Substitutions in a minibinder against a Ligilactobacillus animalis hydrolase

The target is an alpha/beta hydrolase family protein from Ligilactobacillus animalis.

Target sequence: MNYPLVSGEGGTTDLKFVRCKIFAVIEKYSEYILYVLGDSYGGYLASLLTDISRIKEVIVASGFISLRYQYLFSTERSWLKEYMDKGATDFFEIVQKKRVNSPILFIQGSADETTPIIQFDILKNNMKVHKLIGFKHREKGDKLNEVLKIILSQINK

Starting binder sequence: KVVLLVIDPDGEPSVIRREDESELERFAYKLLRQIGKNRGVSDEEILKLLKEVVEELEEEEEEEEE

This is the structural model for those sequences.
């Protein structure tokens, strides 16, 4: 898993930066249909933008939704613990608080050992999880091409 | 008109946009380049993958016109 931005001191700093960016995009491109795509840690950040109803759809590739699950699972835990200690939220929490105001699609490999698909089981029946059987974390080559096709199919609707 | 905010694996945001379907290939290129760059995919492999995606998108358009 990629680490947070160097300037980020926990999830609140990175989230503030991304939120400032998307509001600038909303203002500048007010007549455009707005999508968000997050990759891995960027998928975690993207999932936290779902309170913004202006977004047509948030797409998360190889992301995660639970800081606690990632902390308990991951062998590299220092930044995850720092996030939780600083009160960072995650998508699991905003679902429980009913603050999801835009659609979200998770594209997740079943063989992903970095951000395991099992954490998405708690989303059951109400969230779109596109399972890619046998895909690992952030695949390349022909498998990346399949991910791109899914993303483009959502955006070209 | 579509605008896409892409959040990279390190959290860095970038913006990709298109005006209409005539720009779909350029849009797909920018998207594939953005994702592929962060996964260590070479520019040559990016162009190869783009060709495959464009061919599939063009085939889908022909089927829909029938």
């Amino acid at each position: 898993m990629n680490y947070p931005l160097v300037s980020g001191e926990g999830g609140t700093t990175d989230l503030k930066f991304v939120r400032c960016k998307i509001f600038a995009v909303i203002e500048k491109y007010s007549e455009y249909i707005l999508y968000v795509l997050g990759d891995s840690y960027g998928g975690y950040l993207a999932s936290l933008l779902t309170d913004i109803s202006r977004i047509k759809e948030v797409i998360v590739a190889s992301g995660f939704i639970s800081l606690r699950y990632q902390y308990l699972f991951s062998t590299e835990r220092s930044w995850l613990k720092e996030y939780m200690d600083k009160g960072a939220t995650d998508f699991f929490e905003i679902v429980q608080k009913k603050r999801v105001n835009s659609p979200i699609l998770f594209i997740q490999g079943s063989a992903d050992e970095t951000t395991p698909i099992i954490q998405f089981d708690i989303l059951k029946n109400n969230m779109k999880v596109h399972k890619l059987i046998g895909f690992k974390h952030r695949e390349k080559g022909d498998k990346l091409n399949e991910v791109l096709k899914i993303i483009l199919s959502q955006i070209n609707k | 008109k579509v605008v896409l905010l892409v959040i990279d694996p390190d959290g860095e945001p970038s913006v990709i946009r298109r005006e209409d379907e005539s720009e779909l290939e350029r849009f797909a290129y920018k998207l594939l380049r953005q994702i592929g760059k962060n996964r260590g995919v070479s520019d040559e492999e990016i162009l190869k993958l783009l060709k495959e995606v464009v061919e599939e998108l063009e085939e889908e358009e022909e089927e829909e016109e029938e």

All structures and binding changes described here are computed predictions, not experimental observations.

The first mutant is p.Lys1Gly, at the binder's N-terminus, where lysine forms a salt bridge with target Glu31, rests on target Tyr32 and hydrogen-bonds backbone to backbone with target Ile33. It comes out ahead of the starting design in the prediction and becomes the parent. Glycine keeps only the backbone bond, so the side chain seems dispensable, though the contacts don't explain the gain.

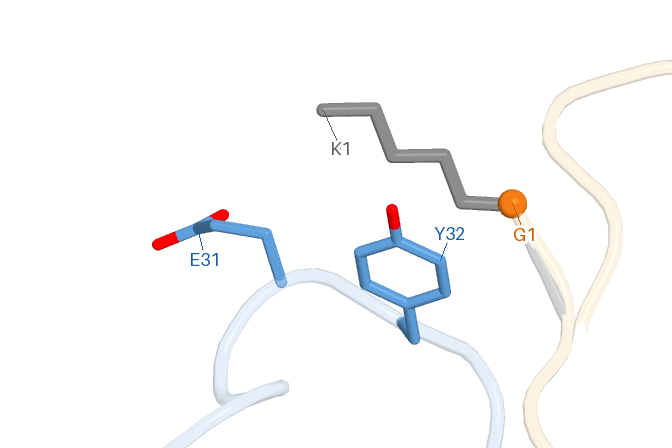
p.Lys1Gly near target Glu31 and Tyr32, with the old side chain gray, the new one orange and target residues blue. The close-ups each come from a single predicted structure, whose polar contacts are dashed; the text follows the consensus of the predictions, so the two can differ.

Next, p.Pro9Ala changes a binder loop residue that lies against target Asp39 and Arg138. The prediction puts it ahead, making it the new parent. Ala9 forms a backbone hydrogen bond with target Asp39, and binder Asn38 gains a bond to target Arg138. Proline has no amide hydrogen to donate, so replacing it probably lets the first strand's backbone pairing run further.

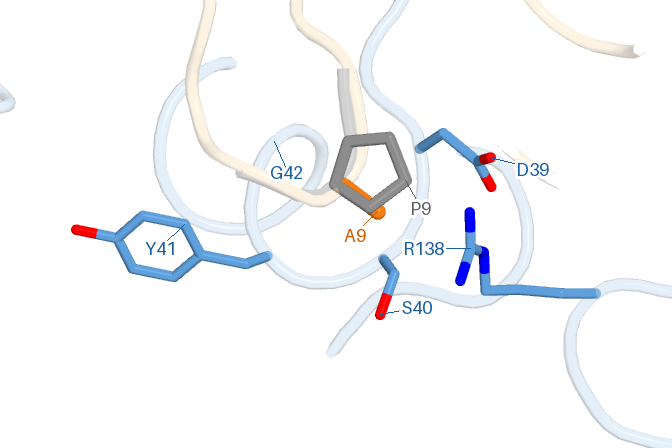
p.Pro9Ala with target Asp39, Tyr41 and Arg138.

In the binder's first strand, p.Leu4Tyr comes with p.Val6Asp. Leu4 nestles among target Tyr35, Val36, Leu37 and Ile155, while Val6 grazes target Leu37. This mutant falls far behind the parent in the prediction. Both new residues keep the same neighbors. A charge beside a hydrophobic patch could be costly, as could a crowded ring, but their effects can't be separated.

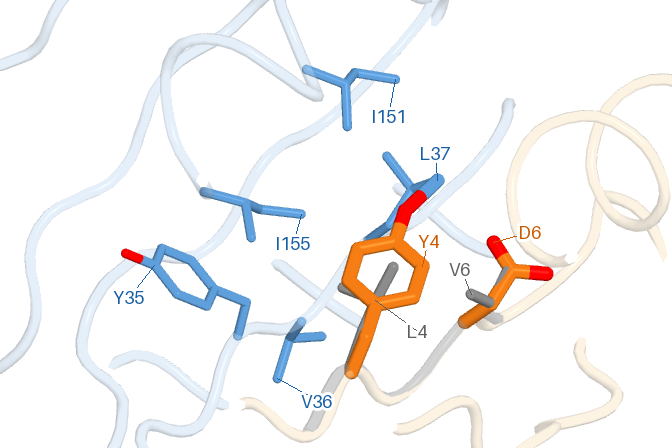
p.Leu4Tyr and p.Val6Asp with target Tyr35, Val36, Leu37 and Ile155.

With p.Gly40Glu, the change is in the loop after the binder's first helix, where glycine only brushes target Lys140. It comes out behind in the prediction. Glu40 makes a salt bridge with that lysine, but binder Asn38 loses its hydrogen bonds to target Arg138. The turn may depend on a backbone shape that suits glycine.

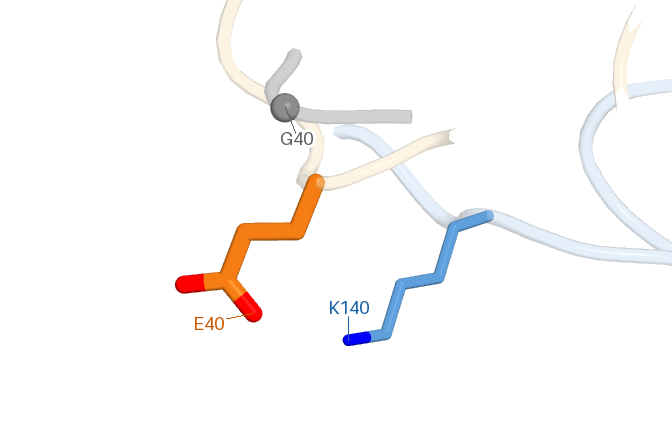
p.Gly40Glu beside target Lys140.

The pair p.Val53Ile and p.Glu56Phe sits in the binder's second helix. Val53 touches target Asn145, and Glu56 lies along target Lys149, forming a salt bridge. Together they come out ahead in the prediction, and both pass into the parent. Ile53 now also reaches target Leu152, Phe56 rests against Lys149, and binder Glu52 takes over the salt bridge. More hydrophobic coverage with the charge pairing preserved is a plausible reason, though neither substitution can be credited alone.

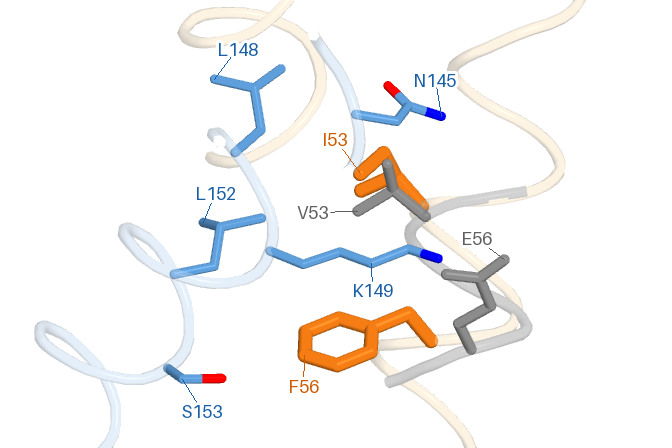
p.Val53Ile and p.Glu56Phe with target Asn145, Lys149 and Leu152.

Back in the binder's loop, p.Ala9Ser replaces an alanine that bonds to the backbone of target Asp39 and, in this parent, touches target Arg138. Predicted binding is about level, so alanine stays. Serine keeps the backbone bond and adds a hydrogen bond to Arg138, which fits the idea that the backbone matters most here.

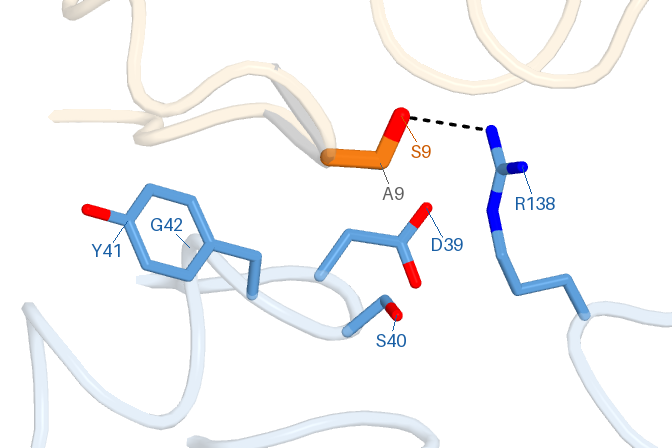
p.Ala9Ser with target Asp39 and Arg138.

Another mutant combines p.Asp8Asn and p.Glu19Arg. Binder Asp8, in the first strand, pairs through its backbone with target Gly42, and loop residue Glu19 touches and hydrogen-bonds to target Tyr32. The prediction is essentially a tie, and the parent is kept. Asn8 retains the backbone bond while Arg19 hardly reaches Tyr32, suggesting that neither original side chain is critical.

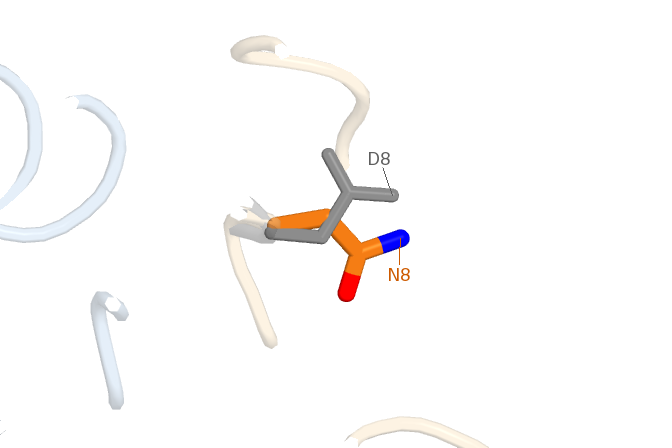
p.Asp8Asn, with no target residue close enough to be drawn.

The substitution p.Leu5Ile affects a binder strand residue that contacts target Ile22 and pairs with the backbone of target Tyr35 and Leu37. It is neither ahead nor behind in the prediction and is not kept. Isoleucine preserves all this and also reaches target Val25 and Leu34. Apparently either aliphatic shape fills the space adequately.

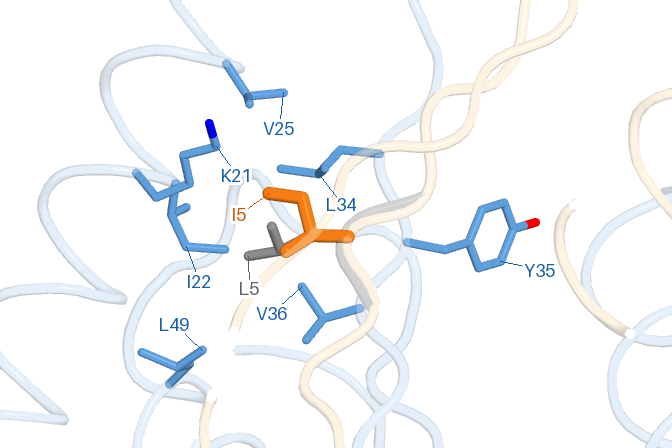
p.Leu5Ile among target Ile22, Val25, Leu34 and Tyr35.

In the binder's first helix, p.Arg39Tyr replaces an arginine that forms a salt bridge with target Asp39, bonds to the backbone of target Glu139, and lies against target Leu144 and the like-charged Arg138. The mutant lands behind in the prediction. Tyrosine fills much the same site and hydrogen-bonds to target Asp39, but a neutral hydroxyl is probably a poor substitute for the salt bridge.

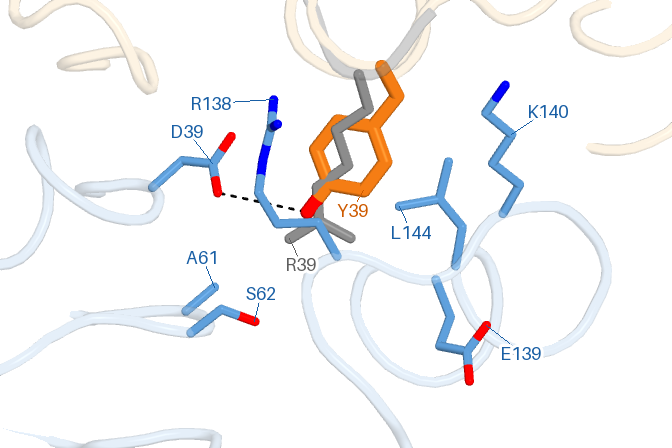
p.Arg39Tyr with target Asp39, Arg138, Glu139 and Leu144.

What about p.Arg39Lys, which puts a different positive group opposite target Asp39? It comes out far behind in the prediction. Lysine bonds to the backbone of target Arg138 and Glu139, but loses both the salt bridge and the contact with target Leu144 while still sitting near Arg138's positive charge. Arginine's reach and broad guanidinium group seem to matter beyond charge alone.

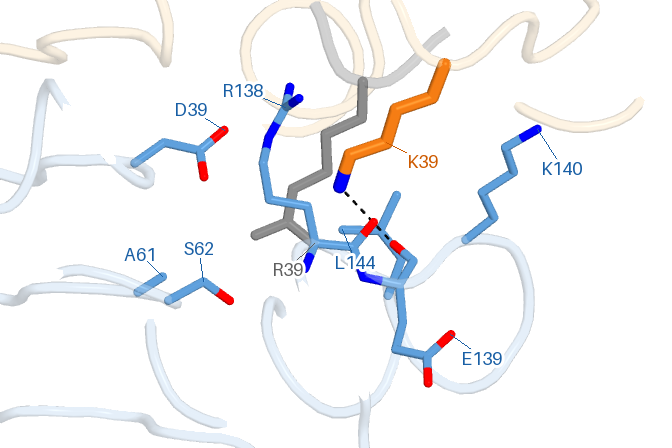
p.Arg39Lys with target Asp39, Arg138, Glu139 and Lys140.

In the binder's second strand, p.Glu12Gln alters a residue with no lasting target contact. The prediction hardly moves, and the parent stands. Glutamine finds no steady partner either, so the charge here probably matters little.

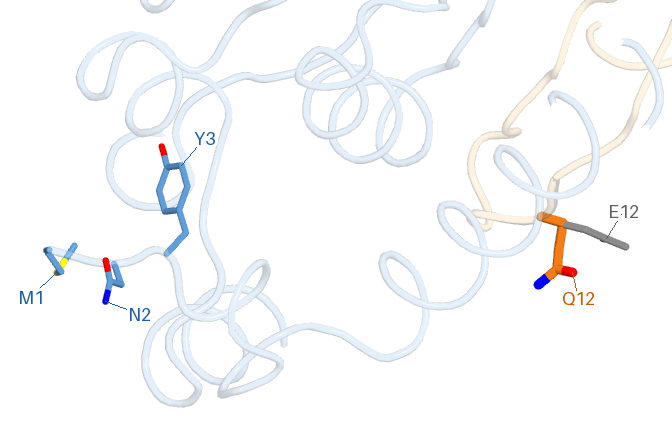
p.Glu12Gln near target Met1, Asn2 and Tyr3.

With p.Val3Phe, the binder's first strand changes where valine meets target Val25, Tyr29, Tyr32 and Leu34 and pairs with the backbone of target Ile33 and Tyr35. The mutant draws level in the prediction and is set aside. The ring keeps everything except Leu34, while binder Arg17 loses touch with target Tyr29. The site seems to accept extra bulk without rewarding it.

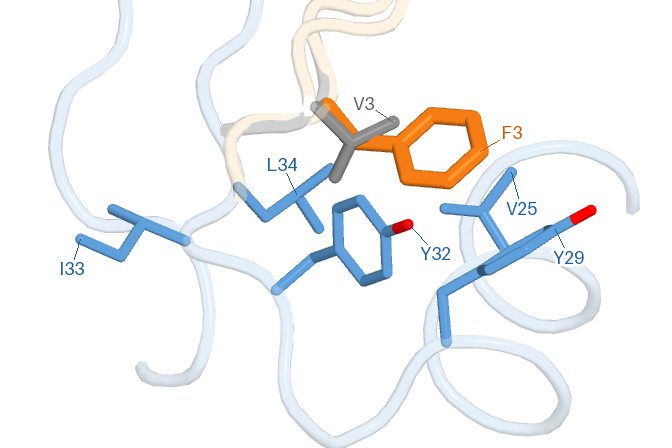
p.Val3Phe with target Val25, Tyr29, Tyr32 and Leu34.

The substitution p.Arg39Trp returns to the binder arginine that pairs with target Asp39 and bonds to the backbone of target Glu139. In the prediction it trails the parent by a wide margin. Tryptophan hydrogen-bonds to target Asp39 and covers target Arg138, Glu139 and Leu144, but binder Asn38 loses a bond to Arg138. Like tyrosine and lysine, it fails to make the salt bridge, the likely common cost.

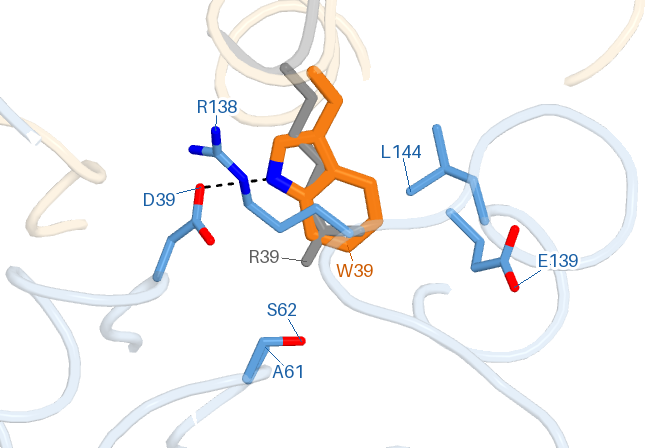
p.Arg39Trp with target Asp39, Arg138, Glu139 and Leu144.

Next come p.Pro13Val and p.Val41Ala together. Binder Pro13, in the second strand, rests on target Phe17 and Lys21, and loop residue Val41 leans on target Lys140. Predicted binding is about unchanged, so neither is adopted. Val13 keeps the same partners, while Ala41 scarcely reaches Lys140. Both positions look tolerant, unless opposing effects cancel.

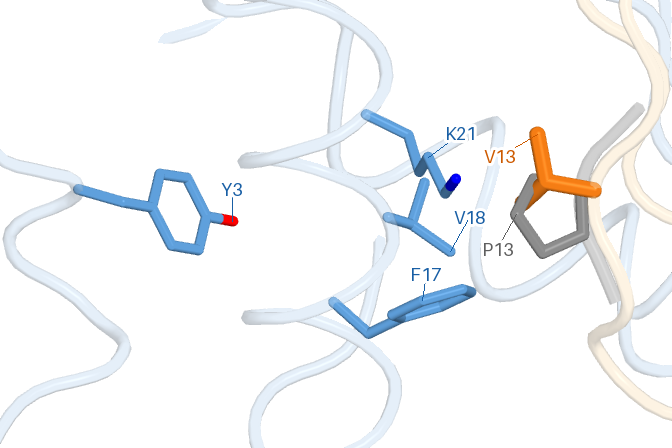
p.Pro13Val with target Phe17, Val18 and Lys21.

In the binder's second helix, p.Leu49Asn replaces a leucine lying against target Gly141 and Asn145. This one ties with the parent in the prediction, and leucine stays. Asparagine hydrogen-bonds to Asn145 and the backbone of Gly141, so at this fairly polar spot the new bonds may offset the lost hydrophobic contact.

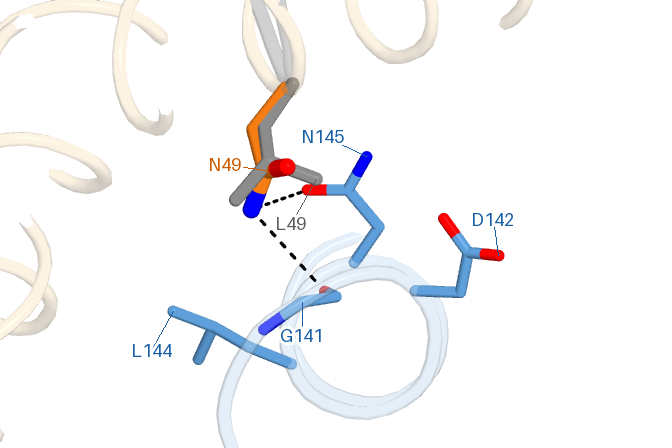
p.Leu49Asn with target Gly141 and Asn145.

The mutant p.Gly40Tyr revisits the binder's loop glycine, which sits just within reach of target Lys140. The prediction places it far behind. The ring makes little contact with Lys140, and binder Asn38 again loses its hydrogen bonds to target Arg138. The same loss with two very different side chains suggests that the turn needs glycine.

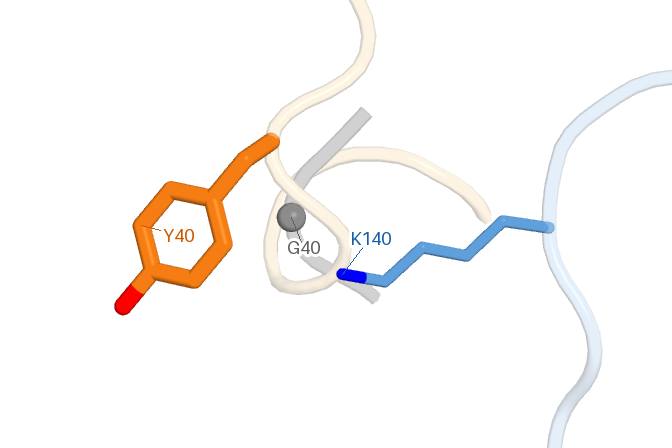
p.Gly40Tyr beside target Lys140.

Further along the binder's second helix, p.Glu60Thr replaces a glutamate that hydrogen-bonds to target Ser153. There is no real change in the prediction, and the parent carries on. Threonine makes no steady target contact, so that peripheral bond probably contributes little.

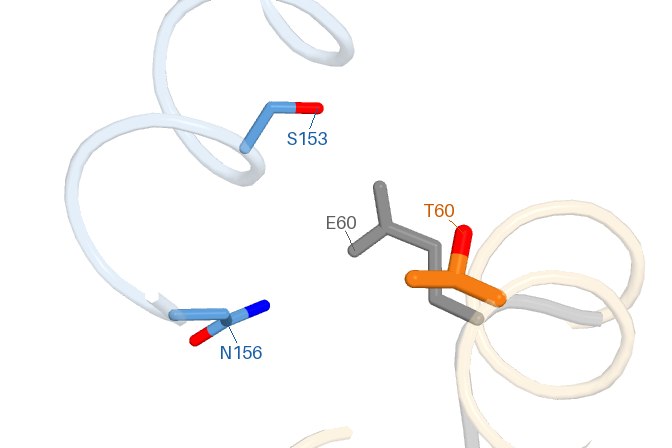
p.Glu60Thr near target Ser153 and Asn156.

In the binder's first helix, p.Asn38Glu changes the asparagine that bonds to target Arg138 through both side chain and backbone. It comes out behind in the prediction. Glutamate forms a salt bridge with Arg138, but gives up the original bonds and brings a negative charge close to target Asp39. A neutral amide likely suits this mixed-charge site better.

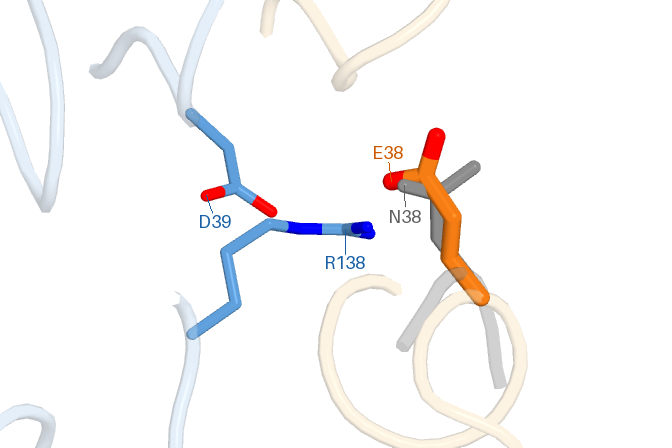
p.Asn38Glu with target Asp39 and Arg138.

Another mutant joins p.Val2Lys to p.Arg39Tyr. Binder Val2, in the first strand, contacts target Tyr35 and Ile155, while binder Arg39 holds the salt bridge to target Asp39. The pair ends up far behind in the prediction. Tyr39 again lacks the salt bridge, and Lys2 keeps valine's partners while bonding to the backbone at the target's C-terminus. Since p.Arg39Tyr alone costs less, the lysine appears to add a penalty, perhaps by placing a charge on a hydrophobic patch.

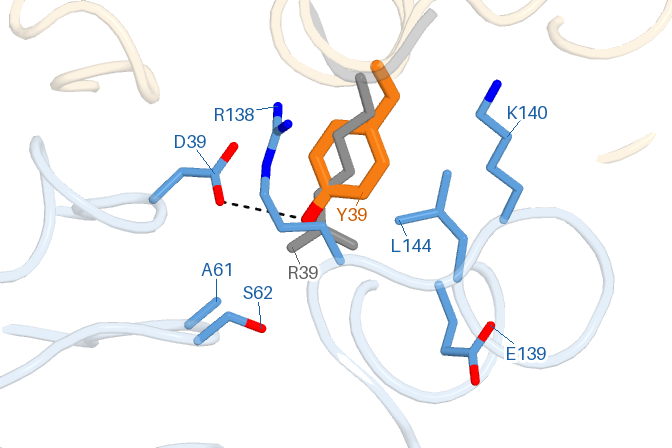
p.Arg39Tyr in the double mutant, with target Asp39, Arg138 and Leu144.

The best design overall carries p.Lys1Gly, p.Pro9Ala, p.Val53Ile and p.Glu56Phe. It comes out far ahead of the starting design in the prediction, with a confidently modelled interface.

Final binder sequence: GVVLLVIDADGEPSVIRREDESELERFAYKLLRQIGKNRGVSDEEILKLLKEIVEFLEEEEEEEEE

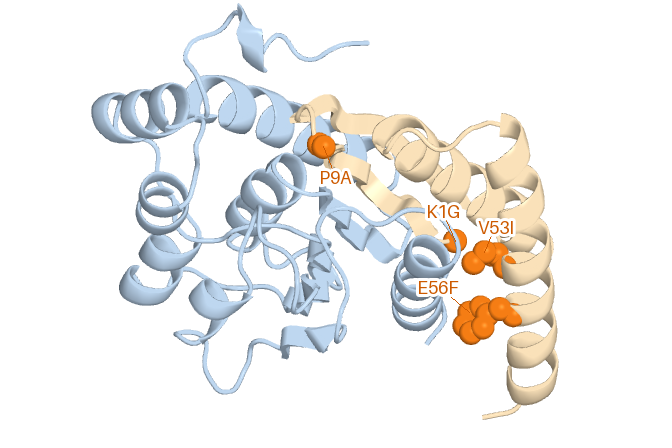
The final complex, with the target pale blue, the binder pale orange and side chains that differ from the start as orange spheres.

For this target, the predictions favor a binder strand that pairs with the backbone from target Ile33 to Asp39, with hydrophobic side chains at binder positions 2 to 7 and a small residue other than proline, such as alanine or serine, at 9. Binder position 1 needs no side chain. Along the target's C-terminal helix, binder Phe27, Ala28, Leu31 and Leu32 cover target Leu148, Leu152 and Ile155, though they were never varied. Binder Ile53 and Phe56 are favored as a pair, with Glu52 supplying the salt bridge to target Lys149.

The clearest predicted preferences lie opposite target Asp39 and Arg138, where the binder does best with a neutral asparagine at 38, arginine at 39 and glycine at 40. Avoid acid at 38, lysine or aromatics at 39 and added side chains at 40, even when they offer a new salt bridge or hydrogen bond. Be wary of charges at binder positions 2 and 6 and of tyrosine at 4, although these were tried only in combination. Binder positions 12, 49 and 60 tolerate the polar substitutions tried, with no predicted gain.